Engineer: A helix glutamate, charged yet flanked by the binder's greasy side chains, marks the site on our target, a VapC family toxin from an Actinomycetes type II toxin-antitoxin system.

The target is: MTTLVLDSEAMSVLARARGGRNPGAVLAALRAAVESDRPVVVPAAVLAELYRGGSHDQSVDSCLGAYTGIAVADTDRSLARRIGHLLAKAGRGSRDHVDATVVAVALRSSSAVIATADPDDLRDLADGLPSIKIEPV

The starting 64-residue minibinder is: PPRKPVTPADKAVLKKYLALWDKEPYMGLLQTIREHARKYPDDPDVQQVVRIFRESLGIDIDIN

Predicted structure:
């Protein structure tokens, strides 16, 4: 089953949406996936980019509470190793670790779609990985 | 107004279009729905998916 993996911007879009009209194509895909019980995963490292206290925490927590089907993927030792291998293969440093985490989480599924605002950077990290489709926002 | 719950029948329709989207290497979900609607305008799922998006997902989609 194809898993939808959220990067920071996709999660931010979902968390800030309050039923406004004509949300972008990313929000349409996110809401359809969540409401049809498709696996949706957000890496914990993505949440770390979004938690900033106050209303930011409330937005993230409210989104996760409203969409209990969104799974949070923690970075364990096995995932950390894969993250490091992806960065090394792409010649990237630790500054790109969140993007590499998104790709590493996507690799845990036989098929995954990554919703992202930065498709070029993720395509570089996902180069040669045919199980991953990148949906630009 | 509050969004209507997604029913099991609505979930089946959403799953159909998500499966079509999975097979599309270059199109997002909304374009996938539009292309299906263009090819099969009499499929009752076309009207149902527009209603689901509007009433349950809070998203107006243009399939024309």
């Amino acid at each position: 089953m194809t898993t939808l993996v959220l990067d920071s911007e996709a999660m931010s879009v979902l968390a800030r949406a309050r039923g406004g009209r004509n949300p972008g194509a990313v929000l349409a895909a996110l809401r359809a996936a969540v409401e049809s019980d498709r696996p949706v995963v957000v890496p914990a490292a993505v949440l770390a980019e979004l938690y900033r206290g106050g209303s930011h925490d409330q937005s993230v927590d409210s989104c996760l509470g409203a969409y209990t089907g969104i799974a949070v993927a923690d970075t364990d030792r096995s995932l950390a190793r894969r993250i490091g291998h992806l960065l090394a293969k792409a010649g990237r440093g630790s500054r790109d670790h969140v993007d590499a985490t998104v790709v590493a989480v996507a690799l845990r599924s036989s098929s995954a779609v990554i919703a992202t605002a930065d498709p070029d950077d993720l395509r570089d990290l996902a180069d040669g990985l045919p199980s991953i489709k990148i949906e630009p926002v | 107004p509050p969004r209507k719950p997604v029913t099991p029948a609505d979930k089946a329709v959403l799953k159909k279009y998500l499966a079509l989207w999975d097979k599309e290497p270059y199109m997002g979900l909304l374009q996938t729905i539009r292309e299906h609607a263009r090819k099969y305008p009499d499929d009752p799922d076309v009207q149902q998916v527009v209603r689901i998006f509007r009433e349950s997902l809070g998203i107006d989609i243009d399939i024309n």

How do they meet?

Analyst: All structures and binding effects here are computed predictions, with nothing measured. That glutamate is target E35, and binder V6, L14 and L57 rest against it. Along the binder's first helix, K11 pairs with target D37, D22 pairs with target R38, and L18 and W21 supply hydrophobic contact. Each variant mutates the template, meaning the best binder so far.

Engineer: True or false: V6->H, L30->V and G58->A together strengthen binding.

Analyst: False; predicted binding gets far weaker. In the template, V6 lies against target E35, L30 against target A28, and G58 grazes target R31. The variant has no reliable placement. Shortening L30 or making position 6 polar may loosen the packing, but their effects can't be separated.

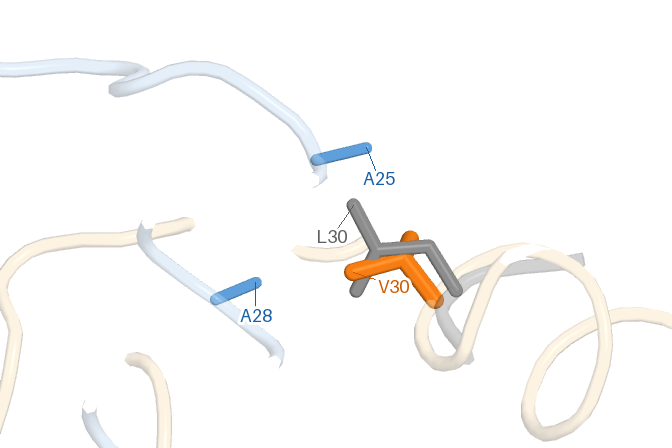
L30->V overlaid on the template's pose, with the old side chain gray, the new one orange, and target A25 and A28 blue. Throughout, dashed lines are the polar contacts of just the one model drawn; only those that persist from model to model count as bonds in the text.

Engineer: Should the variant with T32->Q and binder E35->Y be considered a downgrade?

Analyst: Yes, a large predicted downgrade, with no dependable docking. Neither position, both on the binder's second helix, steadily touches the target in the template, so contacts don't explain the loss.

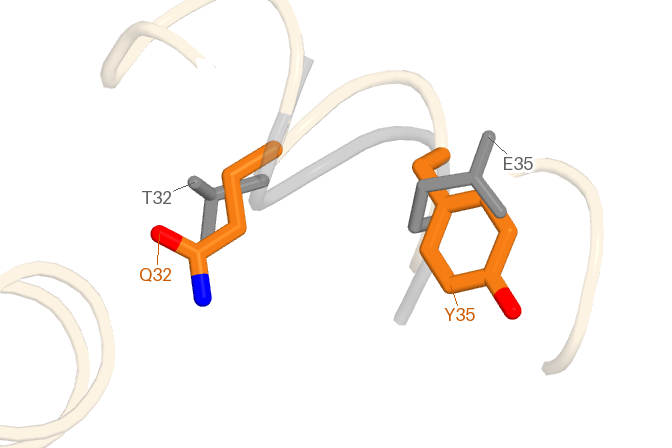
Binder T32->Q and E35->Y on the template's pose, with no target residue close enough to draw.

Engineer: I'm worried A12->E, Y26->N and G28->S might wreck binding. Should I be?

Analyst: No, they are predicted to enhance it, and this becomes the template. Position 12, on the first helix, stays out of contact. In the following loop, N26 now brushes target R123, where tyrosine had no steady partner, and S28 skims target A25 as well as E135. L14 loses its contact with target E35. Small polar residues may suit this loop, though no mutation is isolated.

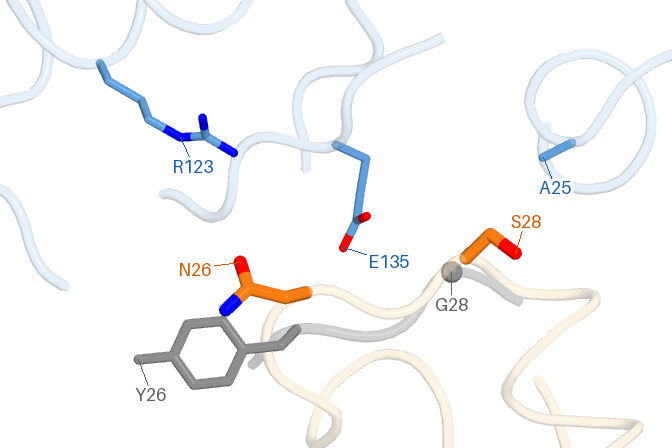
G28->S and Y26->N with target A25, R123 and E135.

Engineer: Which way do V6->T and L18->W shift affinity?

Analyst: Downward; predicted affinity drops sharply. V6 sits against target E35 in the template, and L18 against target A32 and R38, but the variant can't be placed with confidence. Tryptophan may be too bulky for the leucine's space, and threonine's hydroxyl may also cost something.

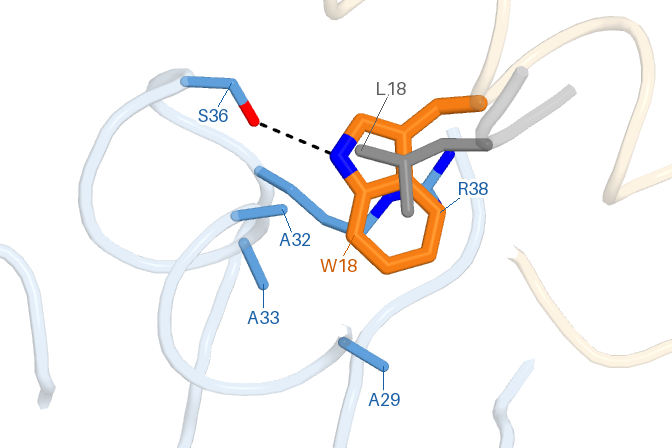
L18->W with target A29, A32, A33, S36 and R38.

Engineer: Would T32->F and H36->T disrupt binding?

Analyst: No, they enhance modelled binding and join the template. Neither second-helix position has a steady target contact before or after. Elsewhere, K15 gains a salt bridge to target D37, N26 hydrogen-bonds to target R123, and L14 regains target E35. W21 and L29 come off target A29, and D22 stops packing against target T2. The benefit looks indirect, perhaps through how the binder's helices settle.

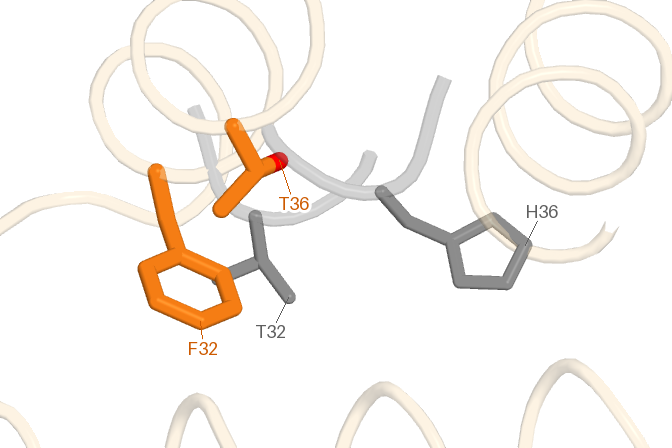
T32->F and H36->T, with no target residue close enough to draw.

Engineer: Up, down or flat for A9->S, N26->Y and S28->G?

Analyst: Far down in the prediction, with no trustworthy pose. A9, on the first helix, has no steady partner. The other mutations restore the starting loop, removing the asparagine that bonds to target R123 and the serine near target A25, E135 and P136. That fits the idea that these loop residues help, without showing which matters.

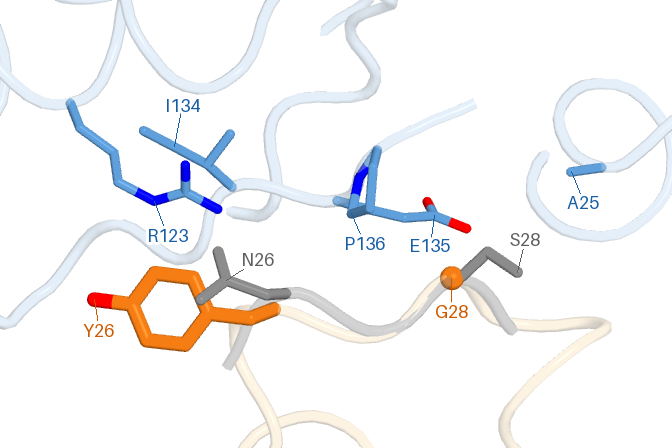
S28->G and N26->Y on the template's pose, with target A25, R123, E135 and P136.

Engineer: True or false: L14->K, L18->I and L57->A strengthen binding.

Analyst: False; computed binding is far weaker, and the placement is uncertain. In the template, L14 covers target E35 and S36, and L18 covers target A32 and R38. L57, on the third helix, lies across target R31, A32 and E35. Adding charge, moving a branch and trimming a side chain probably spoil this shared hydrophobic surface.

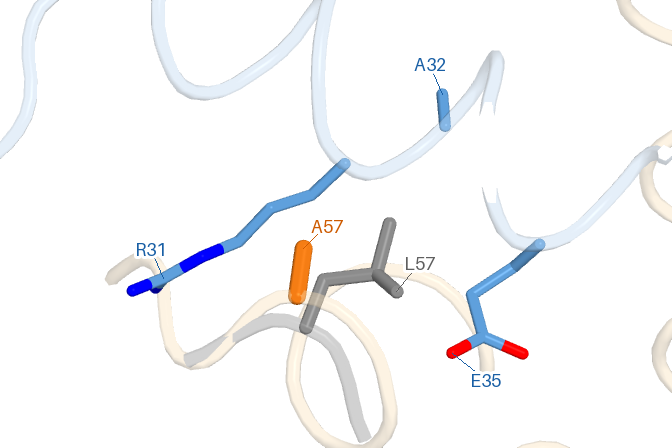
L57->A on the template's pose, with target R31, A32 and E35.

Engineer: Is the variant with K11->R, A19->L and S28->N a downgrade?

Analyst: Yes, a steep one by prediction. The template's K11 forms a salt bridge with target D37, while A19 only grazes target R38 and S28 makes glancing contacts. All the replacements are larger, so crowding is possible, but there is no reliable pose to confirm it.

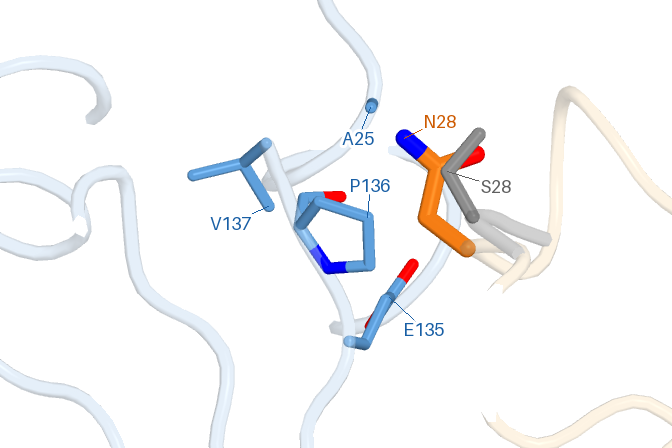
S28->N on the template's pose, with target A25, E135, P136 and V137.

Engineer: Should I worry about R3->Y with F53->I?

Analyst: Yes, binding is predicted to worsen. In the binder's opening loop, tyrosine removes a positive charge close to target R31, which ought to ease repulsion, but it hardly reaches that residue. On the third helix, I53 loses the contact F53 makes with target A32. Losing the ring may outweigh any electrostatic relief.

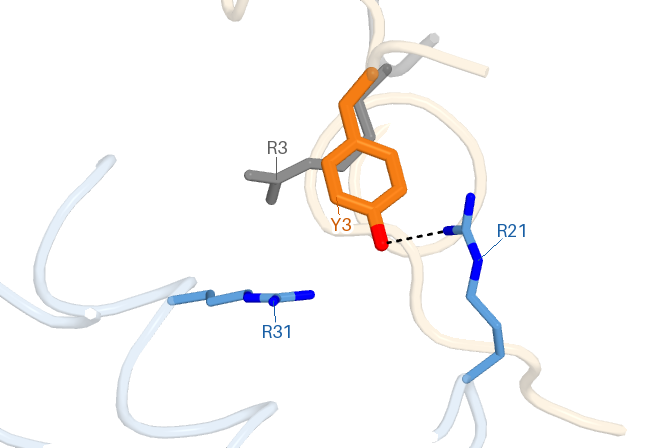
R3->Y with target R21 and R31.

Engineer: Predict the direction for K11->R, D22->Y and N26->D.

Analyst: Downward; expected affinity falls a long way. R11 keeps the bridge to target D37 and adds one to target E35. Y22 lies against target T2, S111, V113 and K133, but gives up aspartate's salt bridge to target R38 and hydrogen bond to T2. D26 loses target R123. The binder also shifts, taking L30 off target A25 and F53 off target A32. The new contacts apparently don't repay the lost ones.

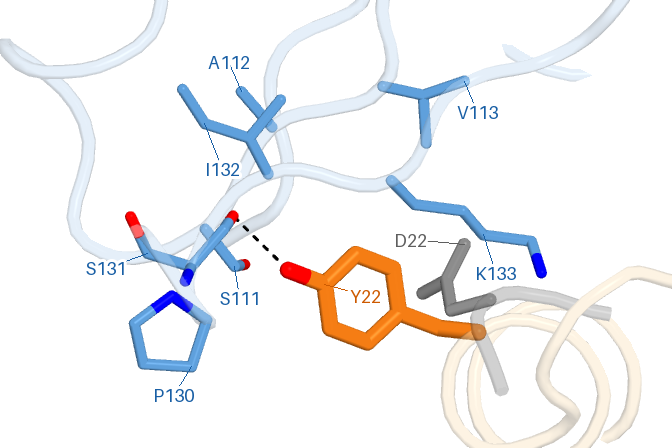
D22->Y with target S111, V113, S131 and K133.

Engineer: Would L14->D and N26->M disrupt binding?

Analyst: Yes, modelled binding is badly disrupted, and no convincing pose emerges. Aspartate puts a negative charge where leucine rests on target E35, making repulsion plausible. Methionine also lacks the amide that lets N26 bond to target R123.

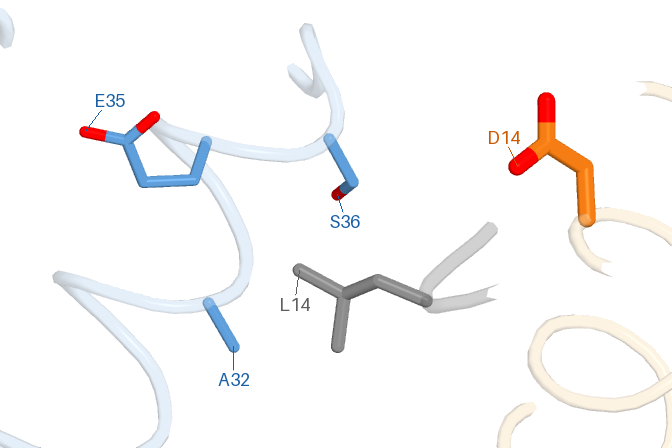
L14->D on the template's pose, with target A32, E35 and S36.

Engineer: Up, down or flat for L18->V with N26->E?

Analyst: Down, the prediction says. E26 turns the hydrogen bond with target R123 into a salt bridge, and K15 gains packing against target D37. The shorter V18 keeps target R38 but no longer reaches target A32. That suggests leucine's reach is worth more than the added charge pair.

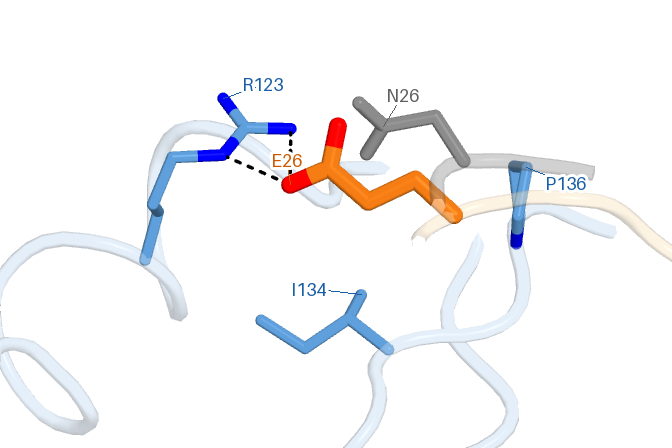
N26->E with target R123, I134 and P136.

Engineer: True or false: K11->Q and K15->I strengthen binding.

Analyst: False; predicted binding is much weaker, and the docking is unresolved. Both lysines, a helical turn apart, form salt bridges with target D37 in the template, and K15 also leans on target S36. Neutral replacements probably leave that aspartate without a countercharge.

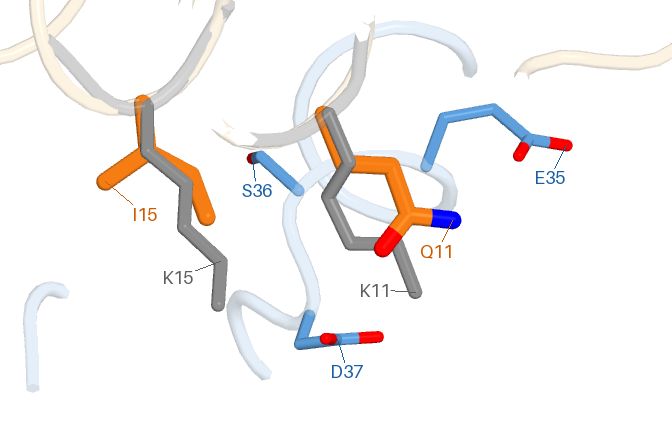
K15->I and K11->Q on the template's pose, with target E35, S36 and D37.

Engineer: Does V6->M with L14->A count as a downgrade?

Analyst: Yes, a large computed downgrade. M6 still lies against target E35, but A14 loses it and scarcely meets target S36. Farther along the helix, the hydrogen bonds from W21 to the backbone of target K133 and from D22 to target T2 disappear. Leucine's bulk may help seat the whole helix.

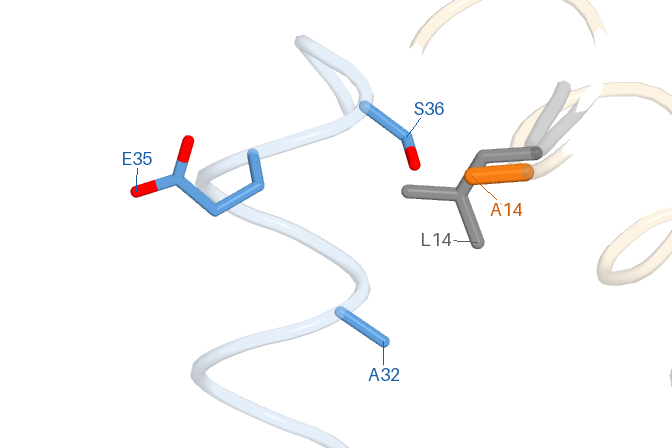
L14->A with target A32, E35 and S36.

Engineer: I'm worried about A19->L with L29->A. Should I be?

Analyst: Yes, binding is predicted to worsen greatly. Position 19 still only grazes target R38. On the second helix, position 29 trades light contact with target A28, A29 and A32 for a backbone hydrogen bond with target E135. N26 loses its bond to target R123, though R3, L18 and D22 gain contacts. Uncovering the alanine patch may hurt, but these mixed changes hardly explain so large a drop.

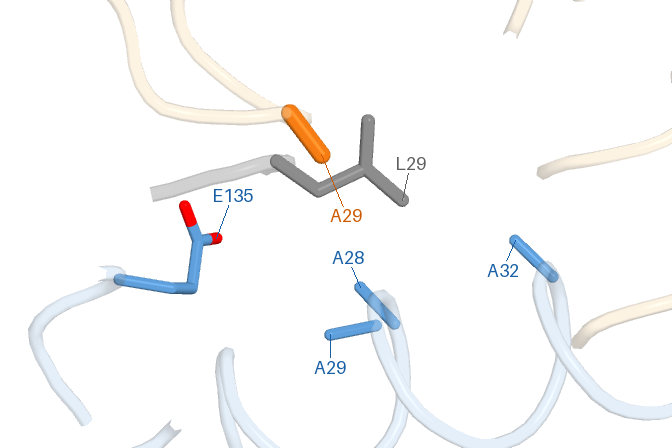
Binder L29->A with target A28, A29, A32 and E135.

Engineer: Which way do I33->V and V49->F move affinity?

Analyst: Upward; predicted affinity rises, and both enter the template. These positions, on the second and third helices, have no steady target contact before or after, so internal repacking may be responsible. R3 now rests against target R31, K15 against target D37, and L18 gains a backbone hydrogen bond with target R38. N26 loses its bond to target R123, L30 leaves target A25 and F53 leaves target A32, so those contacts appear dispensable.

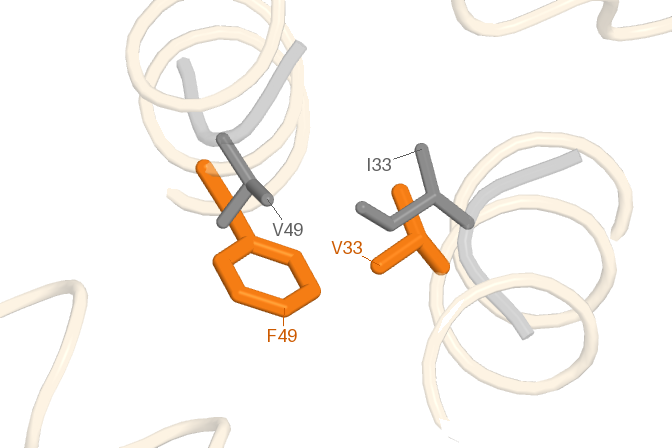
I33->V and V49->F, with no target residue close enough to draw.

Engineer: Which design is best overall?

Analyst: This template, predicted to bind far better than the start, with a confidently modelled interface. It carries A12->E, Y26->N, G28->S, T32->F, I33->V, H36->T and V49->F.

Its sequence is: PPRKPVTPADKEVLKKYLALWDKEPNMSLLQFVRETARKYPDDPDVQQFVRIFRESLGIDIDIN

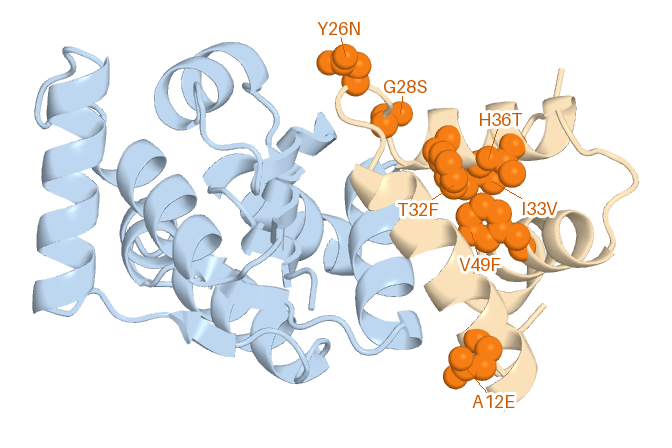
The whole final complex, with the target pale blue, the binder pale orange and side chains that differ from the start as orange spheres.

Engineer: What does this target want from a binder?

Analyst: The predictions favor leucines at binder positions 14, 18, 29, 30 and 57, flanked by V6 and I59, covering the target's alanine-rich helix from A28 to S36. They favor lysines at 11 and 15 for target D37, and aspartate at 22 for target R38 and T2. W21, never varied, lies across target V113, K133 and E135.

The predicted gains leave all those residues intact and come with small polar residues at binder 26 and 28 and changes away from the interface, including phenylalanines at 32 and 49. Because mutations come in groups, single-position advice remains an inference. Still, the predictions argue against charging or shrinking L14, reshaping L18, trimming the other interface leucines, neutralizing the lysine pair or putting an aromatic ring in place of D22.